Side-chain recognition between an antibody Fv and MazF

The target is the mRNA interferase MazF from Actinomycetes, the RNA-cleaving toxin of a toxin–antitoxin pair.

Target sequence: MRGDVYRLRAPKATQGHEQRGPRYAVVVQTDRFALSTLLVAPTSTSVTPTVFRPRISLNGTTTYVLVEQTTAVNADTRLGDFAGRLEPGELTDVDAALRLVLDLR

The site brings together one face of a helix, residues from strands and several stretches of loop, with nonpolar and charged side chains side by side. The binder is an antibody Fv, and residues are numbered sequentially along each chain shown.

Starting design: VH: QVQLQQSGPRLVRPSQTLSLTCAISGDSITKRHIFWSWIRQSPSRGLEWLGRTLYFNSPRNYYAVSVKSRITVNPDTSRNQFTLQLNSVTPEDTALYYCARQTESGGSYGSNMYWGQGTLVTVSS VL: QSALTQPASVSGSPGQSITISCTGTSKDVRSLDMVSWYQQHPDKAPKVLLYDVSKRPSGVSSRFSGSKSGNTASLTISGLQAEDQADYHCSSHVSLTRYVFGGGTKLTVL

Folding the sequences together gives this model.
Amino acid sequence: MRGDVYRLRAPKATQGHEQRGPRYAVVVQTDRFALSTLLVAPTSTSVTPTVFRPRISLNGTTTYVLVEQTTAVNADTRLGDFAGRLEPGELTDVDAALRLVLDLR
Amino acid sequence: QVQLQQSGPRLVRPSQTLSLTCAISGDSITKRHIFWSWIRQSPSRGLEWLGRTLYFNSPRNYYAVSVKSRITVNPDTSRNQFTLQLNSVTPEDTALYYCARQTESGGSYGSNMYWGQGTLVTVSS
Amino acid sequence: QSALTQPASVSGSPGQSITISCTGTSKDVRSLDMVSWYQQHPDKAPKVLLYDVSKRPSGVSSRFSGSKSGNTASLTISGLQAEDQADYHCSSHVSLTRYVFGGGTKLTVL
């Protein structure tokens, strides 16, 4: 559902490289369509804060939604455990950031 | 050097529209990554951000929730200025109104404001 | 209730260092990554001292410094001078539609 947050798994082909810490993904896609992929925006705690990277609280930790890195993923292989749901105000911030980044309305 | 010059009526009656203008010199309202903001200050509420306009291929307007139903911020690119309109005012809207240039340089947002001189607007019968 | 809490007043003597706190009290402003500080003398517009917690614009004295810890940002003024007597406001740039100010702190130089 739009605004749900899941653990974002690393691609399976990563070998012999230092793995980055766990990341999360915010679902930004409507649930009105049955599609084979899901549009998600990843999160990070270690990026430069900007107004188009909305700040959210996830299990007591502040993180940023990287709306400029919104991508399609296969949910079955790339999404792990449910990590939470955005507050209405946080989802509004994500929407405003997406509109700005995508030059909509 | 950038200068902001405010103008507009200093007395407005309740239920009318408060309207202020901020003229920009030394910079352009269409400059990318610059917010042009309105803030007000009153003894009871202190400083309160009201809204702003950002030029990003076209004007984008953002408003505080507390005034969103009554506020309009309008850029005027031909005159290099922007306006505040606040509808249906009450005495609670009596405040010192400022316009400001708010930079968005690099990863820094909302921090580097250059303020106009302020306009005290009284809302009274 | 202000989303950012500042002490109503602080005082110090010339040459001392003082610190003014700014604490986020709501879920929306507990992360203070984009905190600014403004100095306001009587009958004057606010002037930026610091942005992004600790960055100083050109022309601002190095006597002004900033930090944060947890949900509290701090402005420190070293080598206090008489002209530092003013109101000090913190602010947080929360989102495209949310910019909040603290209640302000009156600094008295004794």
């Amino acid at each position: 559902m739009r605004g749900d947050v899941y653990r974002l798994r690393a691609p399976k082909a990563t070998q012999g490289h230092e793995q980055r810490g766990p990341r999360y993904a915010v679902v930004v896609q409507t649930d009105r369509f049955a599609l084979s992929t899901l549009l998600v925006a990843p999160t990070s705690t270690s990026v430069t804060p900007t107004v188009f990277r909305p700040r959210i609280s996830l299990n007591g930790t502040t993180t940023y939604v990287l709306v400029e890195q919104t991508t399609a993923v296969n949910a079955d292989t790339r999404l792990g455990d449910f990590a939470g749901r955005l507050e209405p105000g946080e989802l509004t911030d994500v929407d405003a950031a997406l509109r700005l980044v995508l030059d909509l309305r | 050097q950038v200068q902001l010059q405010q103008s507009g009526p200093r007395l407005v009656r309740p239920s009318q529209t408060l309207s202020l203008t901020c003229a920009i010199s030394g910079d352009s309202i269409t400059k990318r990554h610059i917010f042009w903001s309105w803030i007000r200050q009153s003894p009871s509420r202190g400083l309160e951000w009201l809204g702003r306009t950002l030029y990003f291929n076209s004007p984008r307007n953002y408003y505080a929730v507390s005034v969103k139903s009554r506020i309009t911020v309008n850029p005027d690119t031909s005159r290099n200025q922007f306006t505040l309109q606040l509808n249906s005012v009450t005495p609670e809207d009596t405040a010192l109104y400022y316009c400001a240039r708010q930079t968005e340089s690099g990863g820094s947002y909302g921090s580097n404001m250059y303020w106009g001189q302020g306009t005290l607007v009284t809302v009274s019968s | 209730q202000s989303a950012l809490t500042q002490p109503a007043s602080v005082s110090g003597s010339p040459g001392q260092s003082i610190t003014i706190s700014c604490t986020g009290t709501s879920k929306d402003v507990r992360s203070l990554d984009m905190v600014s500080w403004y100095q306001q003398h009587p009958d004057k517009a606010p002037k930026v001292l610091l942005y992004d917690v600790s960055k100083r614009p050109s022309g601002v004295s190095s006597r002004f410094s900033g930090s944060k810890s947890g949900n509290t940002a701090s402005l420190t003024i070293s080598g206090l001078q008489a002209e530092d007597q003013a109101d000090y406001h913190c602010s947080s740039h929360v989102s495209l539609t949310r910019y909040v100010f603290g209640g302000g702190t009156k600094l008295t130089v004794l």

All structures and binding changes described here come from computational assessment of predicted interfaces, and none is measured.

At the start, heavy-chain CDR-H2 meets the target's helix residue L100 and loop residues D103 and L104. Light-chain CDR-L3 reaches from target V51 and R55 to the helix at D93, A96 and L100, while CDR-L1 contacts target P49, T50, T62, Y64 and E87. Each step mutates the best design so far, called the reference, and is compared with it.

1. Heavy-chain N57K and R60V with light-chain T97N: predicted binding is far down against the reference. In the starting design, heavy-chain N57 donates a hydrogen bond to target D103, while heavy-chain R60 forms a salt bridge with that aspartate and a hydrogen bond to the backbone of target L104. Light-chain T97 only grazes target D93. The variant cannot be placed reliably, so its contacts are unknown. Valine can reproduce neither of arginine's polar interactions, a plausible cost, although the mutations are not tested separately. The starting design remains the reference.

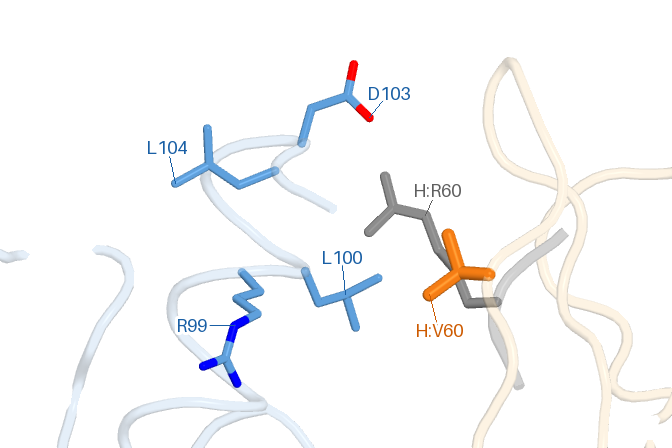
Heavy-chain R60V beside target R99, L100, D103 and L104, with the old side chain gray, the new one orange and the target's residues blue. Only one of the repeated predictions is pictured each time, with dashes for its possible hydrogen bonds; the text goes by what most predictions agree on, which may be fewer bonds.

2. If heavy-chain N57T and E104D and light-chain R98S are introduced, the predicted verdict is essentially no change. Heavy-chain T57 keeps the hydrogen bond to target D103. Where heavy-chain E104 only brushes target V51 and F52, the shorter aspartate lies against V51 and hydrogen-bonds to target T50. The light chain, however, loses the salt bridge from R98 to target D93 and the contact from S31 to target T62. Gains and losses may cancel, or each may be small. None of these mutations is kept.

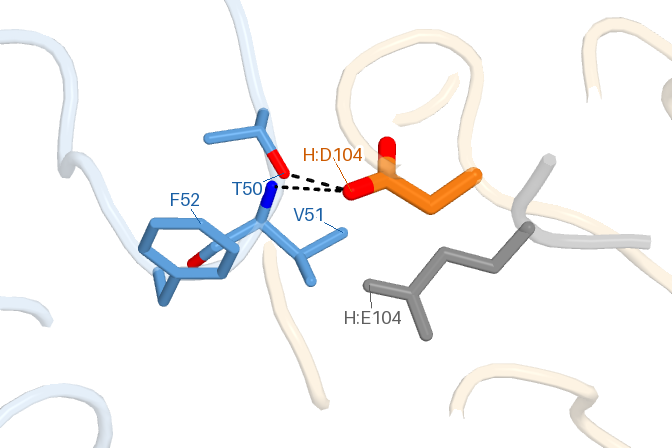
Heavy-chain E104D with target T50, V51 and F52.

3. For light-chain K27N, the model expects binding to fall. This CDR-L1 lysine lies along target E87 and pairs with its charge. Asparagine is shorter and neutral, so it probably does neither well, but the variant has no dependable pose to show which loss, if either, matters. The lysine stays.

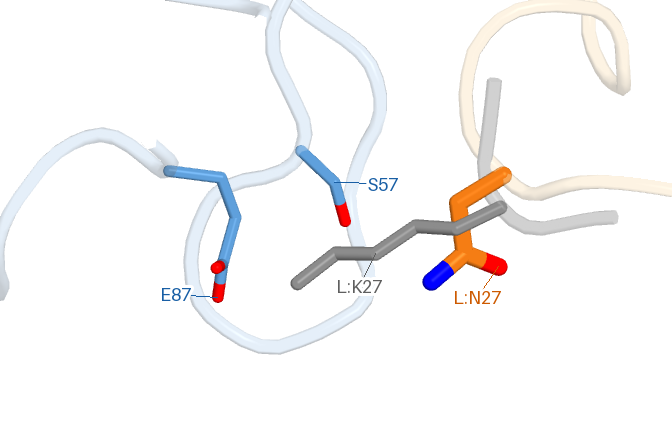
Light-chain K27N with target S57 and E87.

4. The model's output for heavy-chain L54P and Y109F with light-chain H93E is impaired binding. Heavy-chain L54 rests against target L100, whereas heavy-chain Y109 has no lasting contact. Light-chain H93 touches target V51 and hydrogen-bonds through its backbone to target R55. Proline could distort CDR-H2, and glutamate would put a charge beside a nonpolar valine. Either might explain the decline, but the new geometry is uncertain. The reference is unchanged.

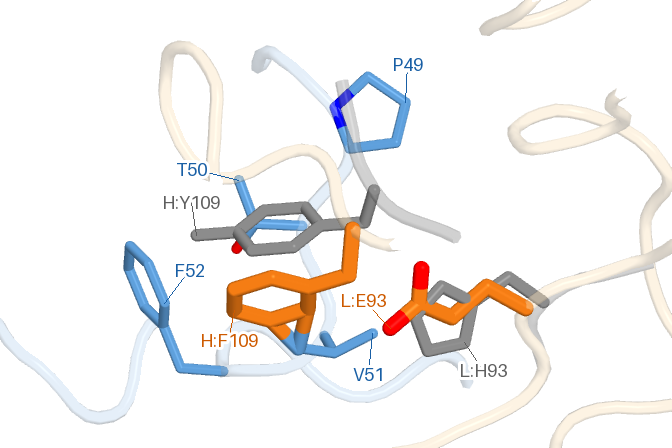
Light-chain H93E and heavy-chain Y109F with target P49, T50, V51 and F52.

5. For light-chain S95H, the computed call is far worse. The small CDR-L3 serine fits against target D93 on the helix and hydrogen-bonds to it. No trustworthy pose emerges with histidine, but a reasonable inference is that its ring is too bulky to preserve this close approach. Serine is retained.

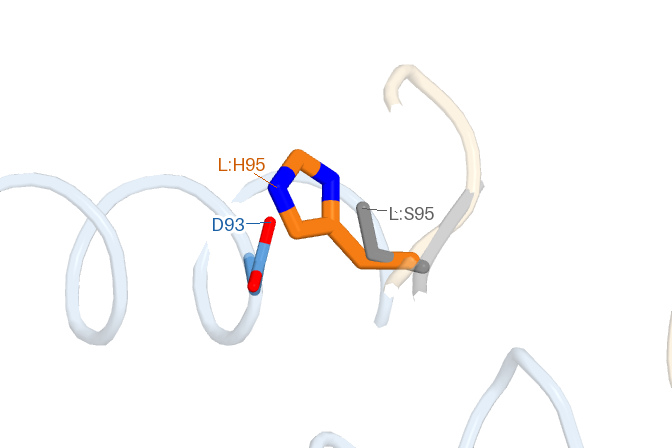
Light-chain S95H beside target D93, with the variant laid onto the earlier design's pose.

6. Light-chain R98K yields a binder predicted to grip the target about as firmly as the reference. Arginine forms a salt bridge with target D93, whereas lysine, despite its equal charge, finds no stable partner. The bridge between light-chain K27 and target E87 also disappears. Neither ion pair therefore seems essential, and the decline in step 3 may involve more than a lost salt bridge. The mutation is not carried forward.

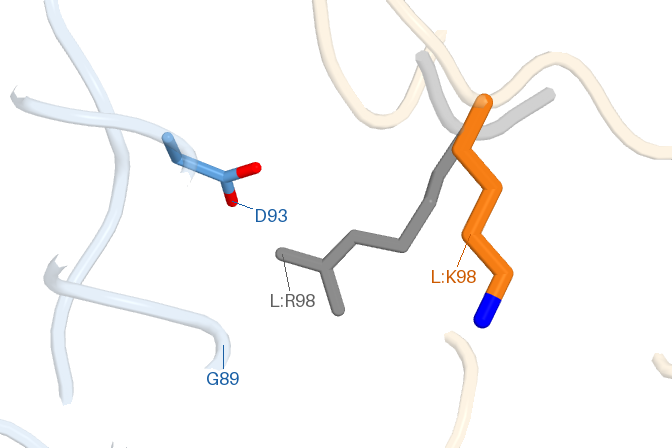
Light-chain R98K with target G89 and D93.

7. Heavy-chain R60W on the binder: predicted binding is up against the reference. Arginine's salt bridge to target D103 and hydrogen bond to the L104 backbone give way to an indole lying across target R99, L100, D103, L104 and R105. Heavy-chain L54 and light-chain L96 also gain contact with target F52, and the backbone of heavy-chain P59 hydrogen-bonds to target R105. Where the helix gives way to the terminal loop, broad packing appears to be worth more than the ion pair. This variant becomes the reference.

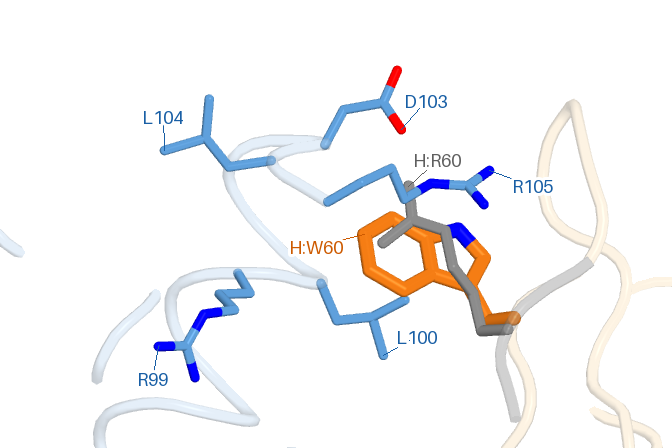
Heavy-chain R60W with target R99, L100, D103, L104 and R105.

8. If heavy-chain H33Y, G106N and Y109H are introduced, the predicted verdict is improvement. In CDR-H1, H33 has no persistent contact, but tyrosine reaches target F52. In CDR-H3, G106 only skims target P49 and T50, and neither N106 nor either residue at position 109 engages the target consistently. The meeting of aromatic rings is the most visible explanation, though no variant isolates it. All three mutations pass into the reference.

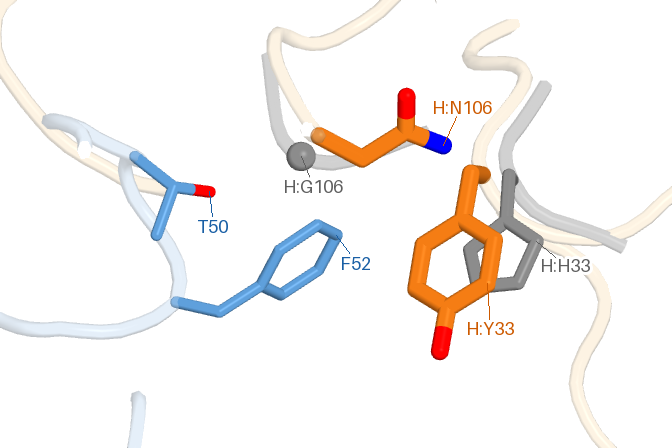
Heavy-chain H33Y and G106N with target T50 and F52.

9. For heavy-chain F56T and S58E with light-chain D33R, the model expects binding to fall sharply. In the reference, heavy-chain F56 covers target L100 and heavy-chain S58 hydrogen-bonds to target R105. Light-chain D33 sits against target P49, forms a salt bridge with R55 and hydrogen-bonds to Y64. The variant's placement is unresolved. Threonine offers less nonpolar surface and the new arginine would face another positive charge, so several effects may add up. The mutations are discarded.

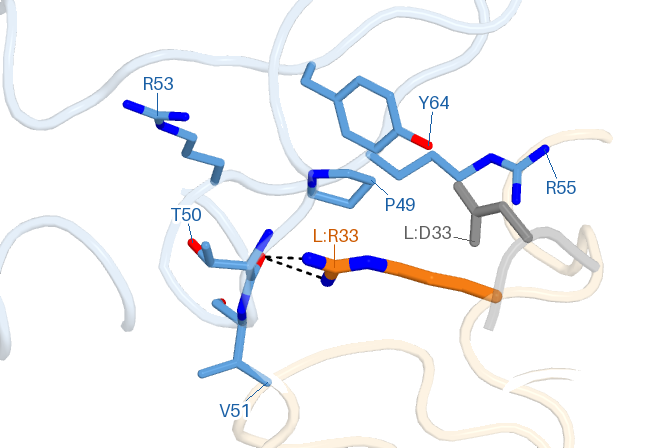
Light-chain D33R with target P49, T50, V51, R53, R55 and Y64.

10. The model's output for light-chain H93N is improved binding. In the current reference, histidine touches target V51 but lacks the backbone hydrogen bond to target R55 seen at the start. Asparagine keeps the contact and restores that bond. The backbone of heavy-chain S105 gains a hydrogen bond to target T50, while light-chain M34 loses contact with V51. Since the new bonds use the binder's backbone, the smaller side chain probably helps by letting the loops settle. H93N joins the reference.

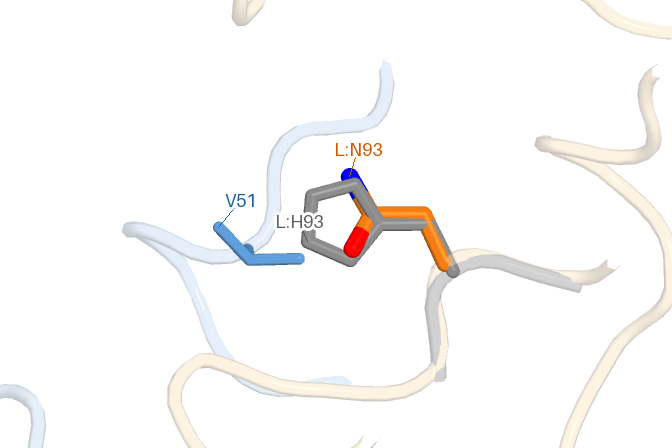
Light-chain H93N with target V51.

11. For heavy-chain Y33F and W60Q with light-chain S31G, the computed call is far worse. Heavy-chain F33 still meets target F52, but heavy-chain Q60 retains only L100 from the target surface that tryptophan covers. Light-chain S31 lies against target R55, whereas glycine merely grazes T62. The backbone hydrogen bonds from heavy-chain P59 and S105 are also lost. Removal of the indole is the likeliest cause, in keeping with step 7, although the other mutations may contribute. The reference stands.

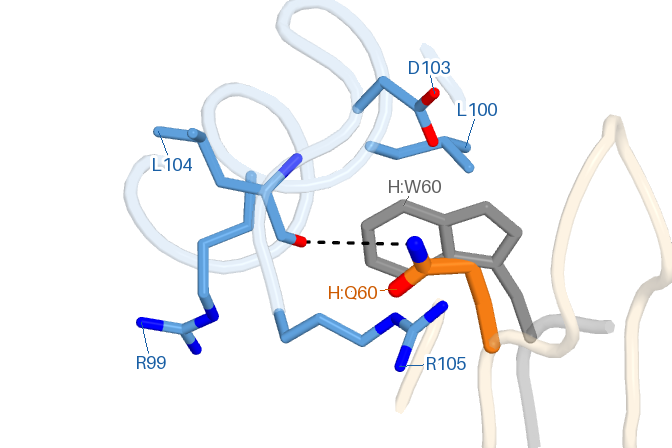
Heavy-chain W60Q with target R99, L100, D103, L104 and R105.

12. Light-chain M34R, N93Q and S95Y yield a binder predicted to grip far less firmly than the reference. Methionine's contact with target P49 and T50 becomes a glancing approach of arginine to the like-charged R55. Glutamine keeps the backbone bond to target R55 but leaves V51. Tyrosine spreads over target G89, E90 and D93 without serine's hydrogen bond. Heavy-chain F35 and L54 also lose target F52, and heavy-chain E104 loses its hydrogen bond to target T50, suggesting that added bulk in one chain can unseat the other. Nothing is kept.

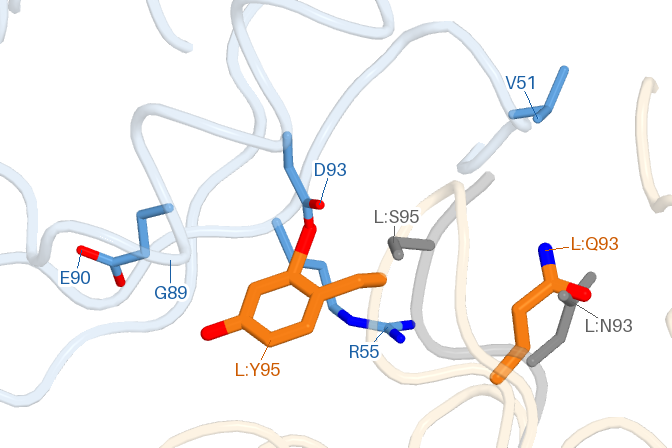
Light-chain S95Y and N93Q with target V51, R55, G89, E90 and D93.

13. Light-chain L96G on the binder: predicted binding is far down against the reference. The leucine lies between the target's loop residues V51 and F52 and its helix residues A96, A97 and L100. Glycine would presumably leave this nonpolar space empty and might loosen CDR-L3, although the model settles on no clear pose. Leucine remains.

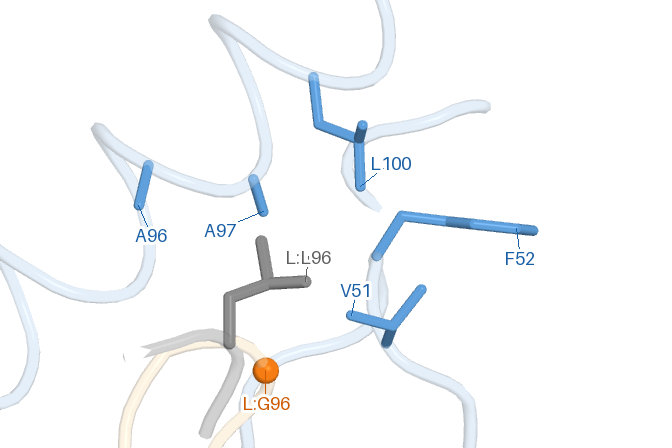
Light-chain L96G with target V51, F52, A96, A97 and L100.

14. If heavy-chain F56W and light-chain R30G and S95Y are introduced, the predicted verdict is severe impairment. Heavy-chain W56 adds target V51 and F52 to the existing L100 contact. Light-chain Y95 trades serine's hydrogen bond to target D93 for one to the V51 backbone, and touches target V51, P54, D93 and A97. Light-chain position 30 has no regular partner before or after. The pose shifts: light-chain K27 and R98 gain packing against target E87 and G89, respectively, but heavy-chain Y33, F35 and L54 all lose target F52. The larger rings seem to win their contacts by displacing a better arrangement. The reference is retained.

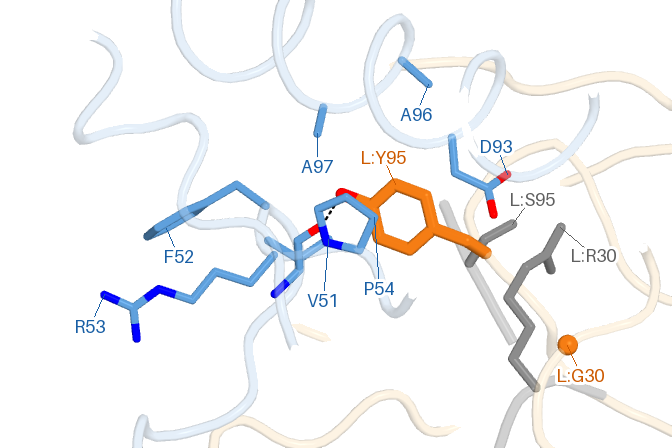
Light-chain S95Y and R30G with target V51, F52, R53, P54, D93, A96 and A97.

15. For light-chain D33K, the model expects binding to fall. Aspartate's contact with target P49, salt bridge to R55 and hydrogen bond to Y64 are replaced by simple packing of lysine against R55. This isolated charge reversal suggests that the position favors an acid, which also fits the result with arginine in step 9. Aspartate is kept.

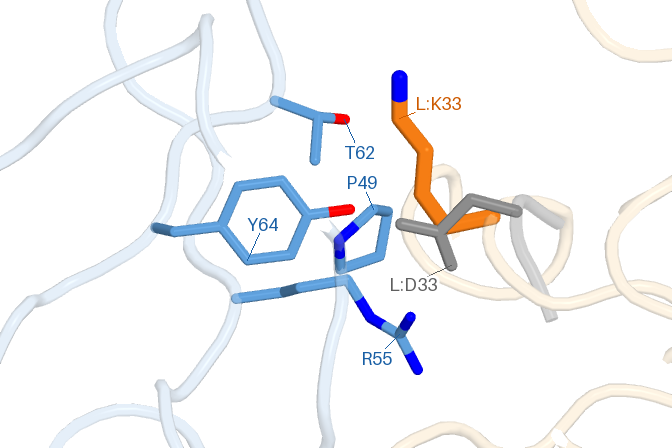
Light-chain D33K with target P49, R55, T62 and Y64.

The best design overall is the reference established in step 10. It carries heavy-chain H33Y, R60W, G106N and Y109H and light-chain H93N. Its predicted binding is far better than that of the start, and its interface is modelled with confidence.

Final design: VH: QVQLQQSGPRLVRPSQTLSLTCAISGDSITKRYIFWSWIRQSPSRGLEWLGRTLYFNSPWNYYAVSVKSRITVNPDTSRNQFTLQLNSVTPEDTALYYCARQTESNGSHGSNMYWGQGTLVTVSS VL: QSALTQPASVSGSPGQSITISCTGTSKDVRSLDMVSWYQQHPDKAPKVLLYDVSKRPSGVSSRFSGSKSGNTASLTISGLQAEDQADYHCSSNVSLTRYVFGGGTKLTVL

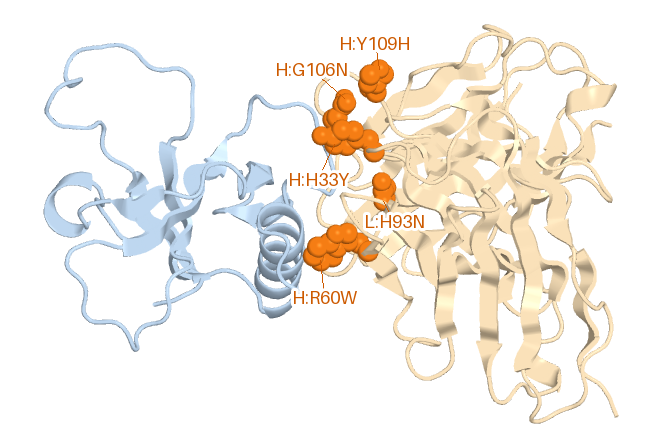
The whole final complex, with the target pale blue, the binder pale orange and the side chains that differ from the start as orange spheres.

The predictions favor a binder that covers the target's nonpolar surface around V51, F52 and L100. Light-chain L96 supplies aliphatic bulk between loop and helix, and heavy-chain W60 lays a broad ring over the helix end and terminal loop. Single mutations support both roles. Heavy-chain Y33, F35, L54 and F56 complete the cover with aromatic and aliphatic side chains, though their individual contributions are not isolated.

Around this core, the model prefers compact polar residues in the light chain: D33 facing target R55 and Y64, N93 beside V51 and R55, and S95 against D93. Light-chain K27 is preferred to asparagine, while the salt bridge from light-chain R98 appears dispensable. The predictions argue against a positive charge at light-chain position 33, a bulky ring at light-chain position 95, and loss of side-chain bulk at light-chain position 96 or heavy-chain position 60. They also disfavor added contacts that come at the expense of the heavy chain's existing packing around target F52.